# Designing a nanobody against a CsbD family protein

The target was a CsbD family protein from a Betaproteobacteria bacterium, possibly a single domain of it.

Target sequence: MDWTLIEKNWAEYQLNAKARWTRLSREDLEAIGGKRDRLIARVREVYSLDEPQAREQVDAWQGALRKISPFK

Starting nanobody, 120 residues: QVQLQESGGGLVQAGGSLRLSCAASGSIRGIAAMGWYRQAPGKQRELVAHSFLTGFTEYADSVKGRFTISRDNAKNTVYLQMNSLKPEDTAVYYCNAFVFRRFSTLGEYWGQGTQVTVSS

Predicted complex (target, then binder):
């Protein structure tokens, strides 16, 4: 799943992000707006991670979506 | 259309154990995450344990070391092993699941809850 597709369809992919990071609020997800850098920044803040740690989580999540989606 | 059915709740003495199960049924192509939340009377629902399909797990601090979440993906079932139970664990426990819908997105679903009562 590439980020262009995630961003264009963020209204539909907000629950994908919520499923991974249960501490992100609905308001957080709306403010992220499907932007990779915003997701990384918010995950960093909410989970008290440094930037490389948050980036690793977001990249792993992106890769897992392609692997686990039954609608590739 | 997905239904979640919890089981395994009940009355137990402090220090005891219970194992909760939650089976997902209906039109399921895959499950991205399953988890457990709880709500005591007069309190907000809180996370207990959450399992994302890659193996990532998250626990509330109050249950770490006592509760263990596990999944049987072949049965679309999540379990919560609750050990060393305390009266403050008394609550209705809800199963939660994020299920892949047709054409690429997730739906969020909740069970009806199962009561866990821990007596001192």
């Amino acid at each position: 799943m590439d980020w262009t597709l995630i961003e264009k369809n963020w209204a539909e992919y907000q629950l994908n992000a919520k499923a991974r990071w249960t501490r992100l609020s609905r308001e957080d997800l709306e403010a992220i707006g499907g932007k990779r850098d915003r997701l990384i920044a918010r995950v960093r803040e909410v989970y008290s991670l440094d930037e490389p740690q948050a980036r690793e989580q977001v990249d792993a999540w992106q890769g897992a979506l392609r692997k686990i989606s039954p609608f590739k | 259309q997905v239904q979640l059915q919890e089981s395994g709740g009940g009355l137990v003495q402090a220090g005891g154990s219970l194992r909760l199960s939650c089976a997902a049924s209906g039109s399921i192509r895959g499950i991205a995450a399953m988890g457990w939340y709880r709500q005591a009377p007069g309190k907000q629902r809180e996370l207990v344990a959450h399992s994302f399909l890659t193996g990532f797990t998250e626990y509330a601090d109050s249950v770490k070391g006592r509760f263990t979440i596990s999944r049987d993906n072949a049965k679309n079932t999540v379990y919560l092993q609750m050990n060393s139970l305390k009266p403050e664990d008394t609550a209705v426990y809800y199963c939660n699941a994020f299920v892949f819908r047709r054409f690429s997105t997730l739906g969020e679903y909740w069970g009806q809850g199962t009561q866990v009562t821990v007596s001192s």

Residues are numbered sequentially along each chain, without an antibody numbering scheme. All structures and binding outcomes were computed predictions rather than measurements.

The site was largely helical. At the start, the binder's CDR2 lay against target A19, R20 and I68 and reached the loop residues T22 and R23. CDR3 covered target E12, L15, N16, K18, A19 and I68 to P70, while CDR1 touched P70 and F71. Each mutant was built on the best design so far, called the working design, and compared with it.

## 1. L106Y

Following L106Y, predicted binding was sharply reduced. The CDR3 leucine had rested against target L15 and N16, and the mutant could not be placed reliably on the target. A tyrosine ring was probably too bulky for this spot, so leucine stayed.

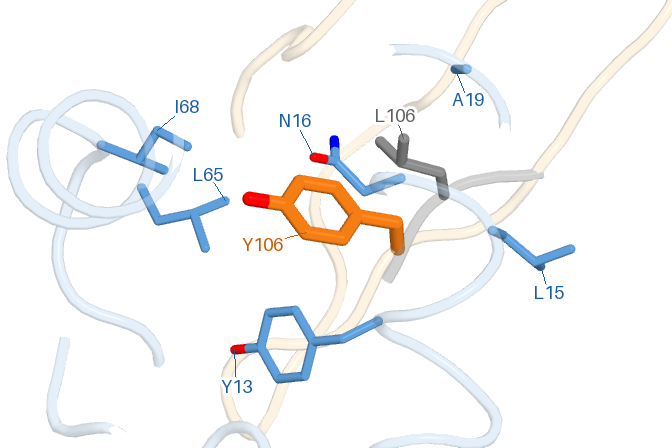
L106Y near target L15, N16 and A19, with the old side chain gray, the new one orange and target residues blue. The close-ups each come from a single predicted structure, whose polar contacts are dashed; the discussion ignores those that don't recur across predictions.

## 2. F52H + F98A + R102L

The predicted verdict on F52H + F98A + R102L was weaker binding. Binder F52 had covered target A19 and R20, F98 had covered K18 and A19, and R102 had only grazed F71. The mutant's position was uncertain, and it was dropped. Losing two phenyl rings around target A19 was a plausible cause, though no mutation was isolated.

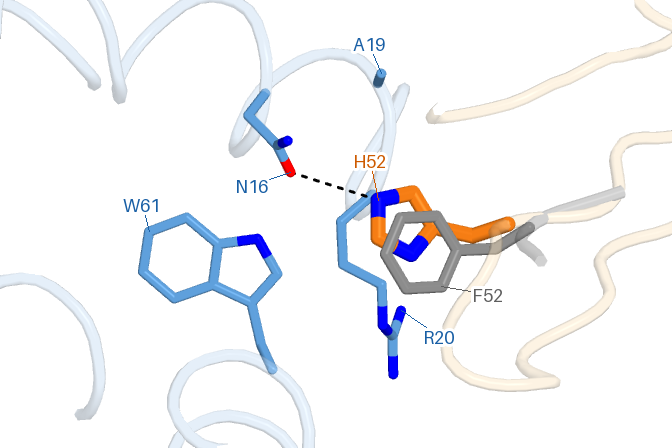
F52H beside target N16, A19, R20 and W61.

## 3. T105R + L106D

Once T105R + L106D was introduced, the modelled interaction weakened. Binder T105 had touched target E12, and L106 had touched L15 and N16. No dependable complex emerged, and the pair was discarded. A carboxylate beside target L15 may have been costly, but the two effects could not be separated.

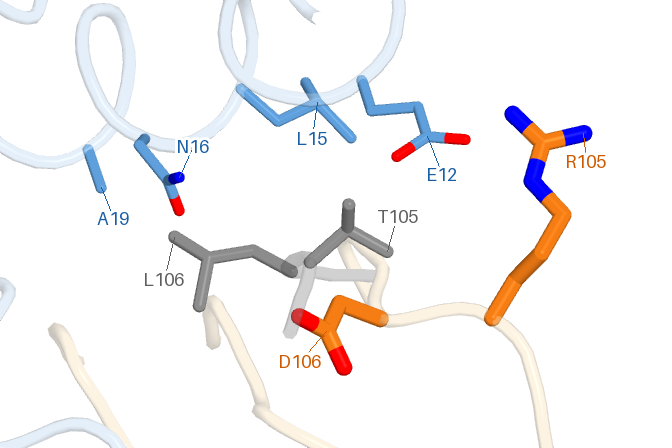
T105R + L106D laid onto the earlier design's pose, near target E12, L15 and N16.

## 4. L53Y

The L53Y mutant was predicted to bind more tightly and became the working design. In CDR2, leucine had leaned on target I68. Tyrosine reached target A64 and hydrogen-bonded to its backbone, while binder F52 gained target W61. These additions apparently outweighed the lost contact between binder R29 and target F71.

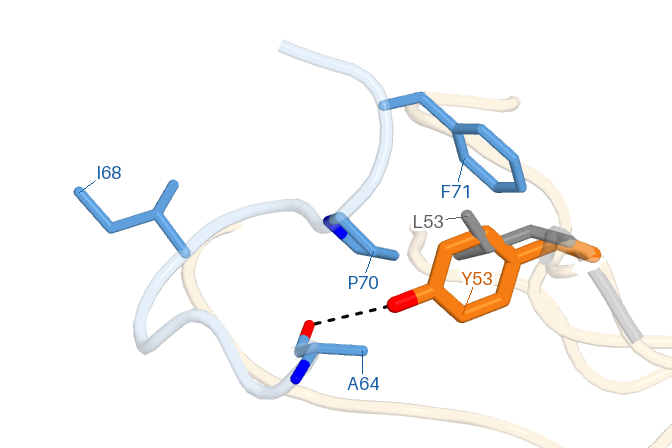
L53Y with target A64, I68, P70 and F71.

## 5. E58D

Following E58D, predicted binding was greatly enhanced, and the mutation was kept. The CDR2 glutamate had formed a salt bridge with target R23 and a hydrogen bond with target Y47. Aspartate kept only the bridge, while binder framework L47 gained contact with R23. The shorter acid may have held the arginine in a better position, although the contacts hardly explained so large a gain.

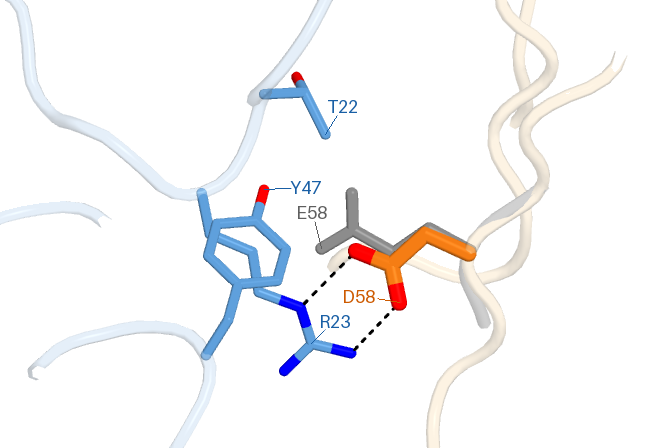
E58D near target T22, R23 and Y47.

## 6. A33G

For A33G, the computed verdict was much weaker binding, so alanine stayed. Its methyl group in CDR1 had met target A19, whereas glycine made no consistent contact. The mutation probably left a gap and loosened the backbone.

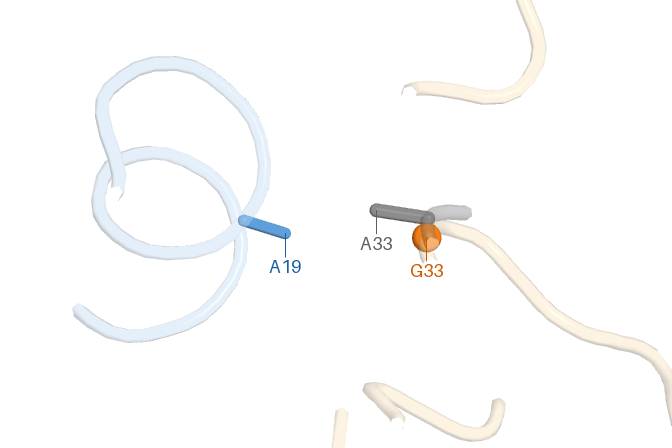
A33G opposite target A19.

## 7. F98L

With F98L in place, the modelled interaction weakened greatly, and the mutant was dropped. The CDR3 ring had spanned target L15, K18 and A19, but leucine reached only A19. Binder Y53 also lost its hydrogen bond, L106 its contact with target N16, and E108 its salt bridge with target R26. The phenyl ring seemed to help seat the wider interface.

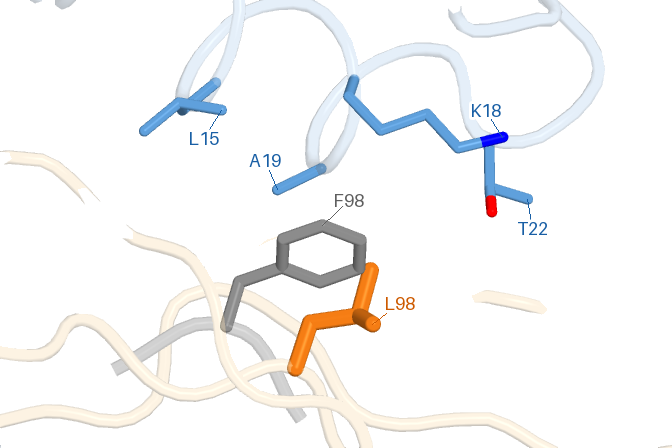
F98L with target L15, K18, A19 and T22.

## 8. D58N

The D58N mutant was expected to bind far less tightly and was set aside. Aspartate had paired with target R23, and with asparagine no trustworthy binding position was found. Since the two side chains are nearly the same size, the negative charge was probably what mattered.

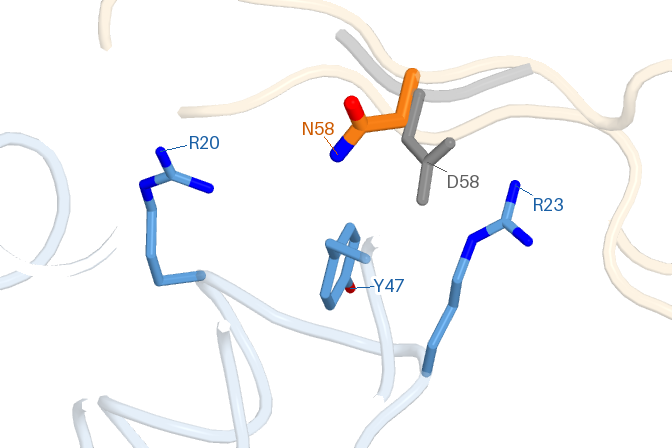
D58N laid onto the earlier design's pose, near target R20, R23 and Y47.

## 9. S104V + T105R

Following S104V + T105R, predicted binding was enhanced, and both CDR3 mutations were carried forward. Serine had made no lasting contact. Valine nestled among target E12, Y13, L65, I68 and S69, and its backbone hydrogen-bonded to N16. Arginine turned threonine's faint contact with target E12 into a salt bridge.

Binder F103 gained target P70, although Y53 lost its hydrogen bond and I68 contact, and F98 lost target L15. Both nonpolar burial and charge pairing could have contributed. The result also cast suspicion on L106D in mutant 3.

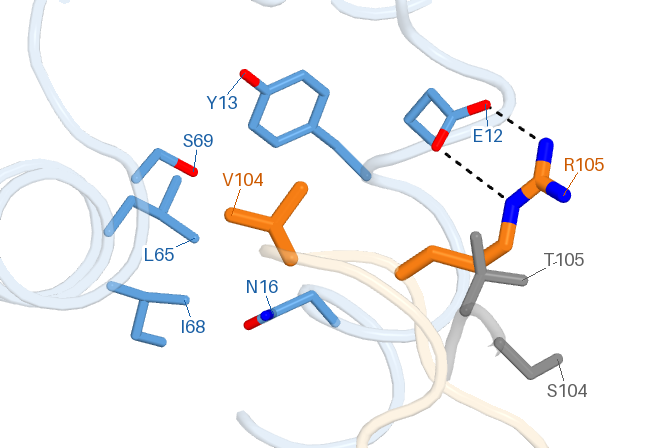
S104V + T105R with the old binder laid onto the new pose, among target E12, Y13, N16, L65 and I68.

## 10. H50F

The predicted verdict on H50F was far weaker binding, so histidine remained. This CDR2 residue had touched target T22 and hydrogen-bonded to the backbone of A19. Phenylalanine kept the T22 contact but could not form the bond. Binder F98 regained target L15, while L47, F103 and V104 each lost a contact. A polar ring nitrogen appeared important here.

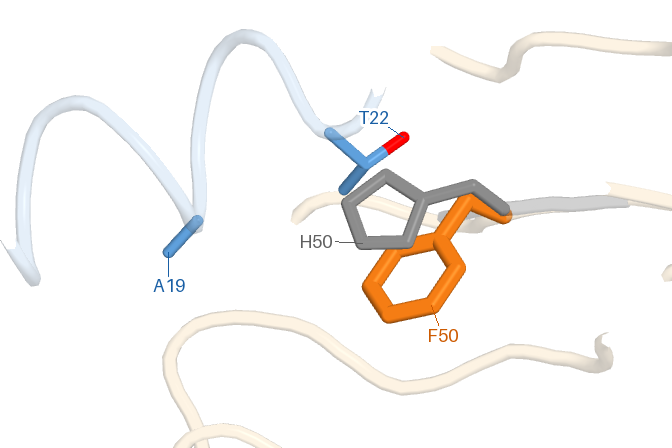
H50F beside target A19 and T22.

## 11. Y53I + L106V + G107A

Once Y53I + L106V + G107A was introduced, the modelled interaction strengthened, giving a new working design. Binder Y53 had by now only brushed target A64 and I68, whereas isoleucine sat against I68. V106 kept target L15 but gave up N16. G107 had skimmed L15, and alanine made no stable contact.

Binder R29 gained target P70 and F71, and F52 gained I68, while F103 lost P70 and V104 lost E12 and I68. The interface may have settled more favorably, but no single mutation could be credited.

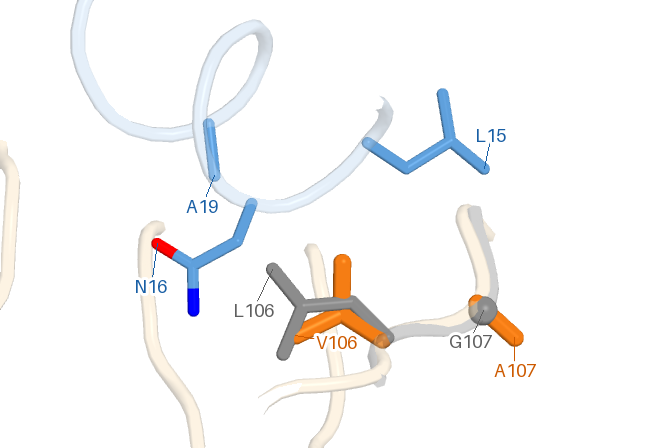
L106V + G107A near target L15, N16 and A19.

## 12. F52H + D58R + Y59G

The F52H + D58R + Y59G mutant was predicted to bind much less tightly and was rejected. Binder F52 had touched target A19, R20, W61 and I68, but histidine retained only R20. R58 lay against target Y47 with no bridge to R23, and G59 lost the backbone hydrogen bond to R23. Binder Y37 and L47 lost target T22, and H50 lost its bond to A19. Charge reversal fitted the lesson of D58N, though all three mutations could have hurt.

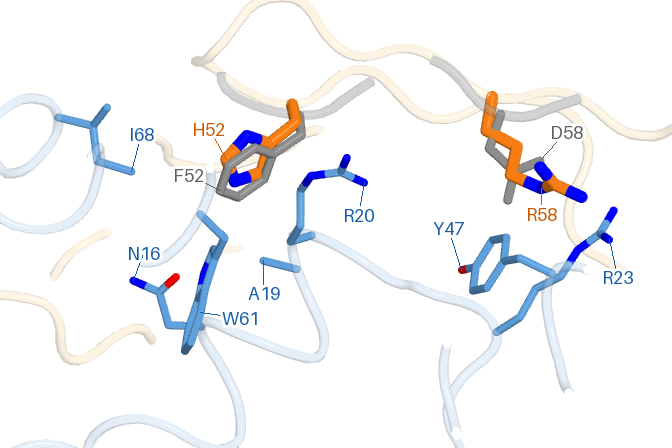
F52H + D58R with target A19, R20, R23, Y47, W61 and I68.

## 13. A33I + F56S

Following A33I + F56S, predicted binding fell steeply, and neither was kept. Binder A33 had met target A19, and F56 in CDR2 had lain against R20. The mutant's placement was unreliable. Isoleucine may have crowded a space suited to a methyl group, or serine may have left the arginine uncovered.

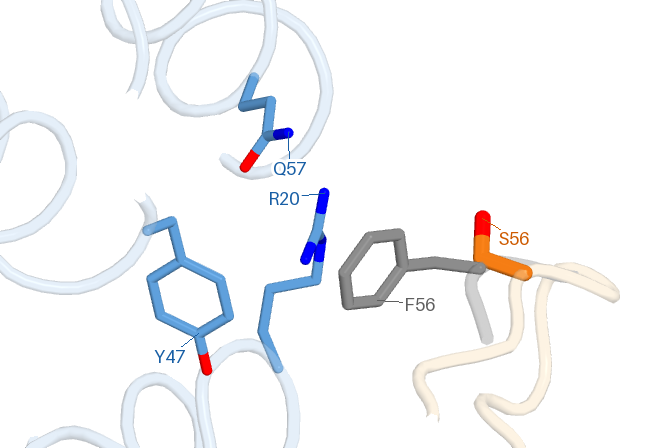
F56S laid onto the earlier design's pose, near target R20, Y47 and Q57.

## 14. A32D + F98W + R102Q

For A32D + F98W + R102Q, the computed verdict was much weaker binding, and the set was dropped. In CDR1, D32 replaced a marginal contact with target A19 by a hydrogen bond to N16. W98 added target L15 to K18 and A19. Q102, however, lost the salt bridge that R102 had by then formed with target E12.

Binder F103 and V104 each regained a contact, while R29 lost target P70 and F71, and F52 lost I68. New contacts evidently did not guarantee a better prediction, and the culprit remained unclear.

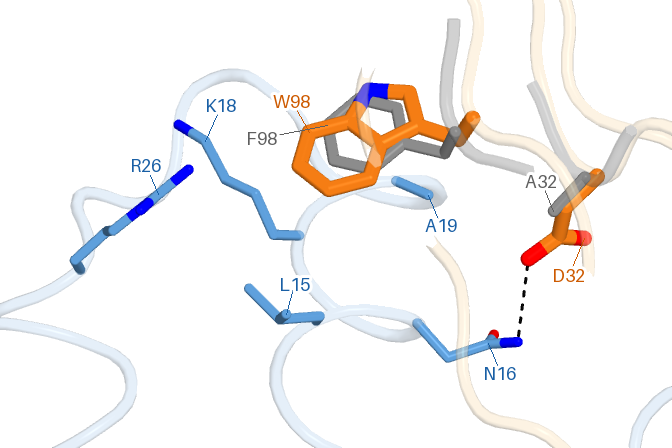
A32D + F98W with target L15, N16, K18 and A19.

## 15. T54R

With T54R introduced, the modelled interaction weakened markedly, so threonine stayed. This CDR2 residue had scarcely reached target A64 and I68. Arginine brought a positive charge close to target K67, and repulsion may explain why binder R29 lost P70 and F71, and F52 lost W61.

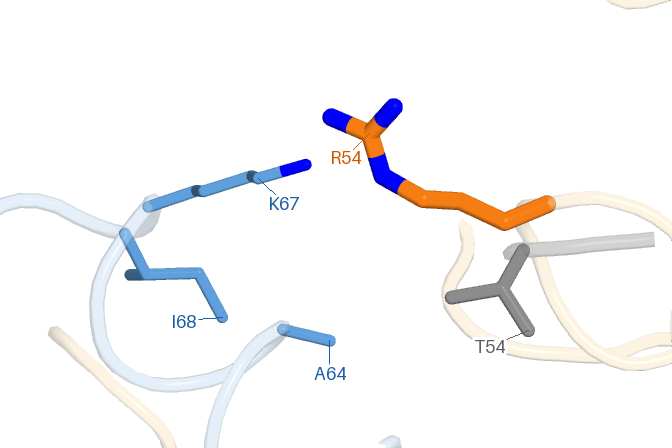
T54R near target A64, K67 and I68.

## 16. H50W + F98I + E108Y

The H50W + F98I + E108Y mutant was expected to bind far less tightly and was discarded. Binder H50 had bonded to the backbone of target A19, F98 had covered K18 and A19, and E108 in CDR3 had paired with R26. No credible complex was obtained. With three interactions disturbed together, none could be singled out.

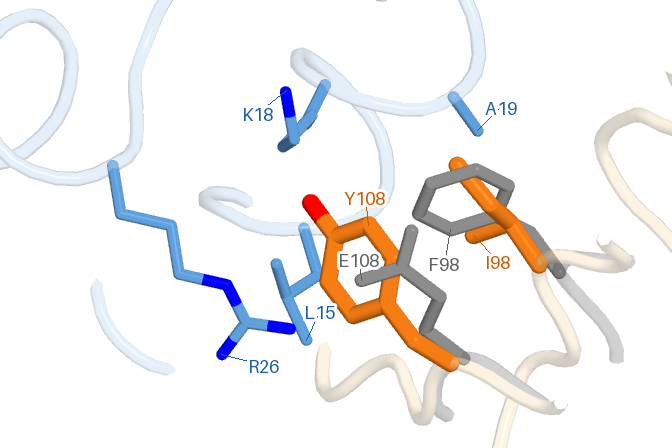
F98I + E108Y laid onto the earlier design's pose, near target L15, K18, A19 and R26.

## The resulting design

The best design was mutant 11, which differed from the start by L53I + E58D + S104V + T105R + L106V + G107A. Its interface was modelled with confidence, and its predicted binding was far stronger than the starting nanobody's.

Final sequence: QVQLQESGGGLVQAGGSLRLSCAASGSIRGIAAMGWYRQAPGKQRELVAHSFITGFTDYADSVKGRFTISRDNAKNTVYLQMNSLKPEDTAVYYCNAFVFRRFVRVAEYWGQGTQVTVSS

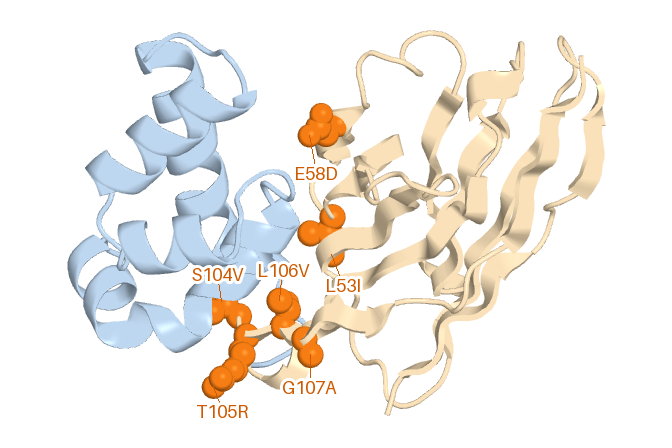
The whole final complex, with the target pale blue, the binder pale orange and side chains that differ from the start as orange spheres.

## What this target wants

The predictions favored a close fit around target A19: alanine at binder position 33, histidine at 50 for the backbone hydrogen bond, and phenylalanine at 98. They also favored a short acid at 58, facing target R23. Single mutations supported each of these choices.

Evidence for the rest came from contacts and combined mutations. The best design had phenylalanines at 52 and 56 against target R20, isoleucine at 53 against I68, valine at 104 near Y13 and L65, and a compact aliphatic residue at 106 against L15. Binder R102 and R105 paired with target E12, and E108 with R26. Binder R29, F100 and F103, never mutated, covered the target's C-terminal end.

The predictions disfavored glycine at 33, phenylalanine at 50, leucine at 98, tyrosine at 106, removal of the negative charge at 58, and a positive charge at 54 beside target K67.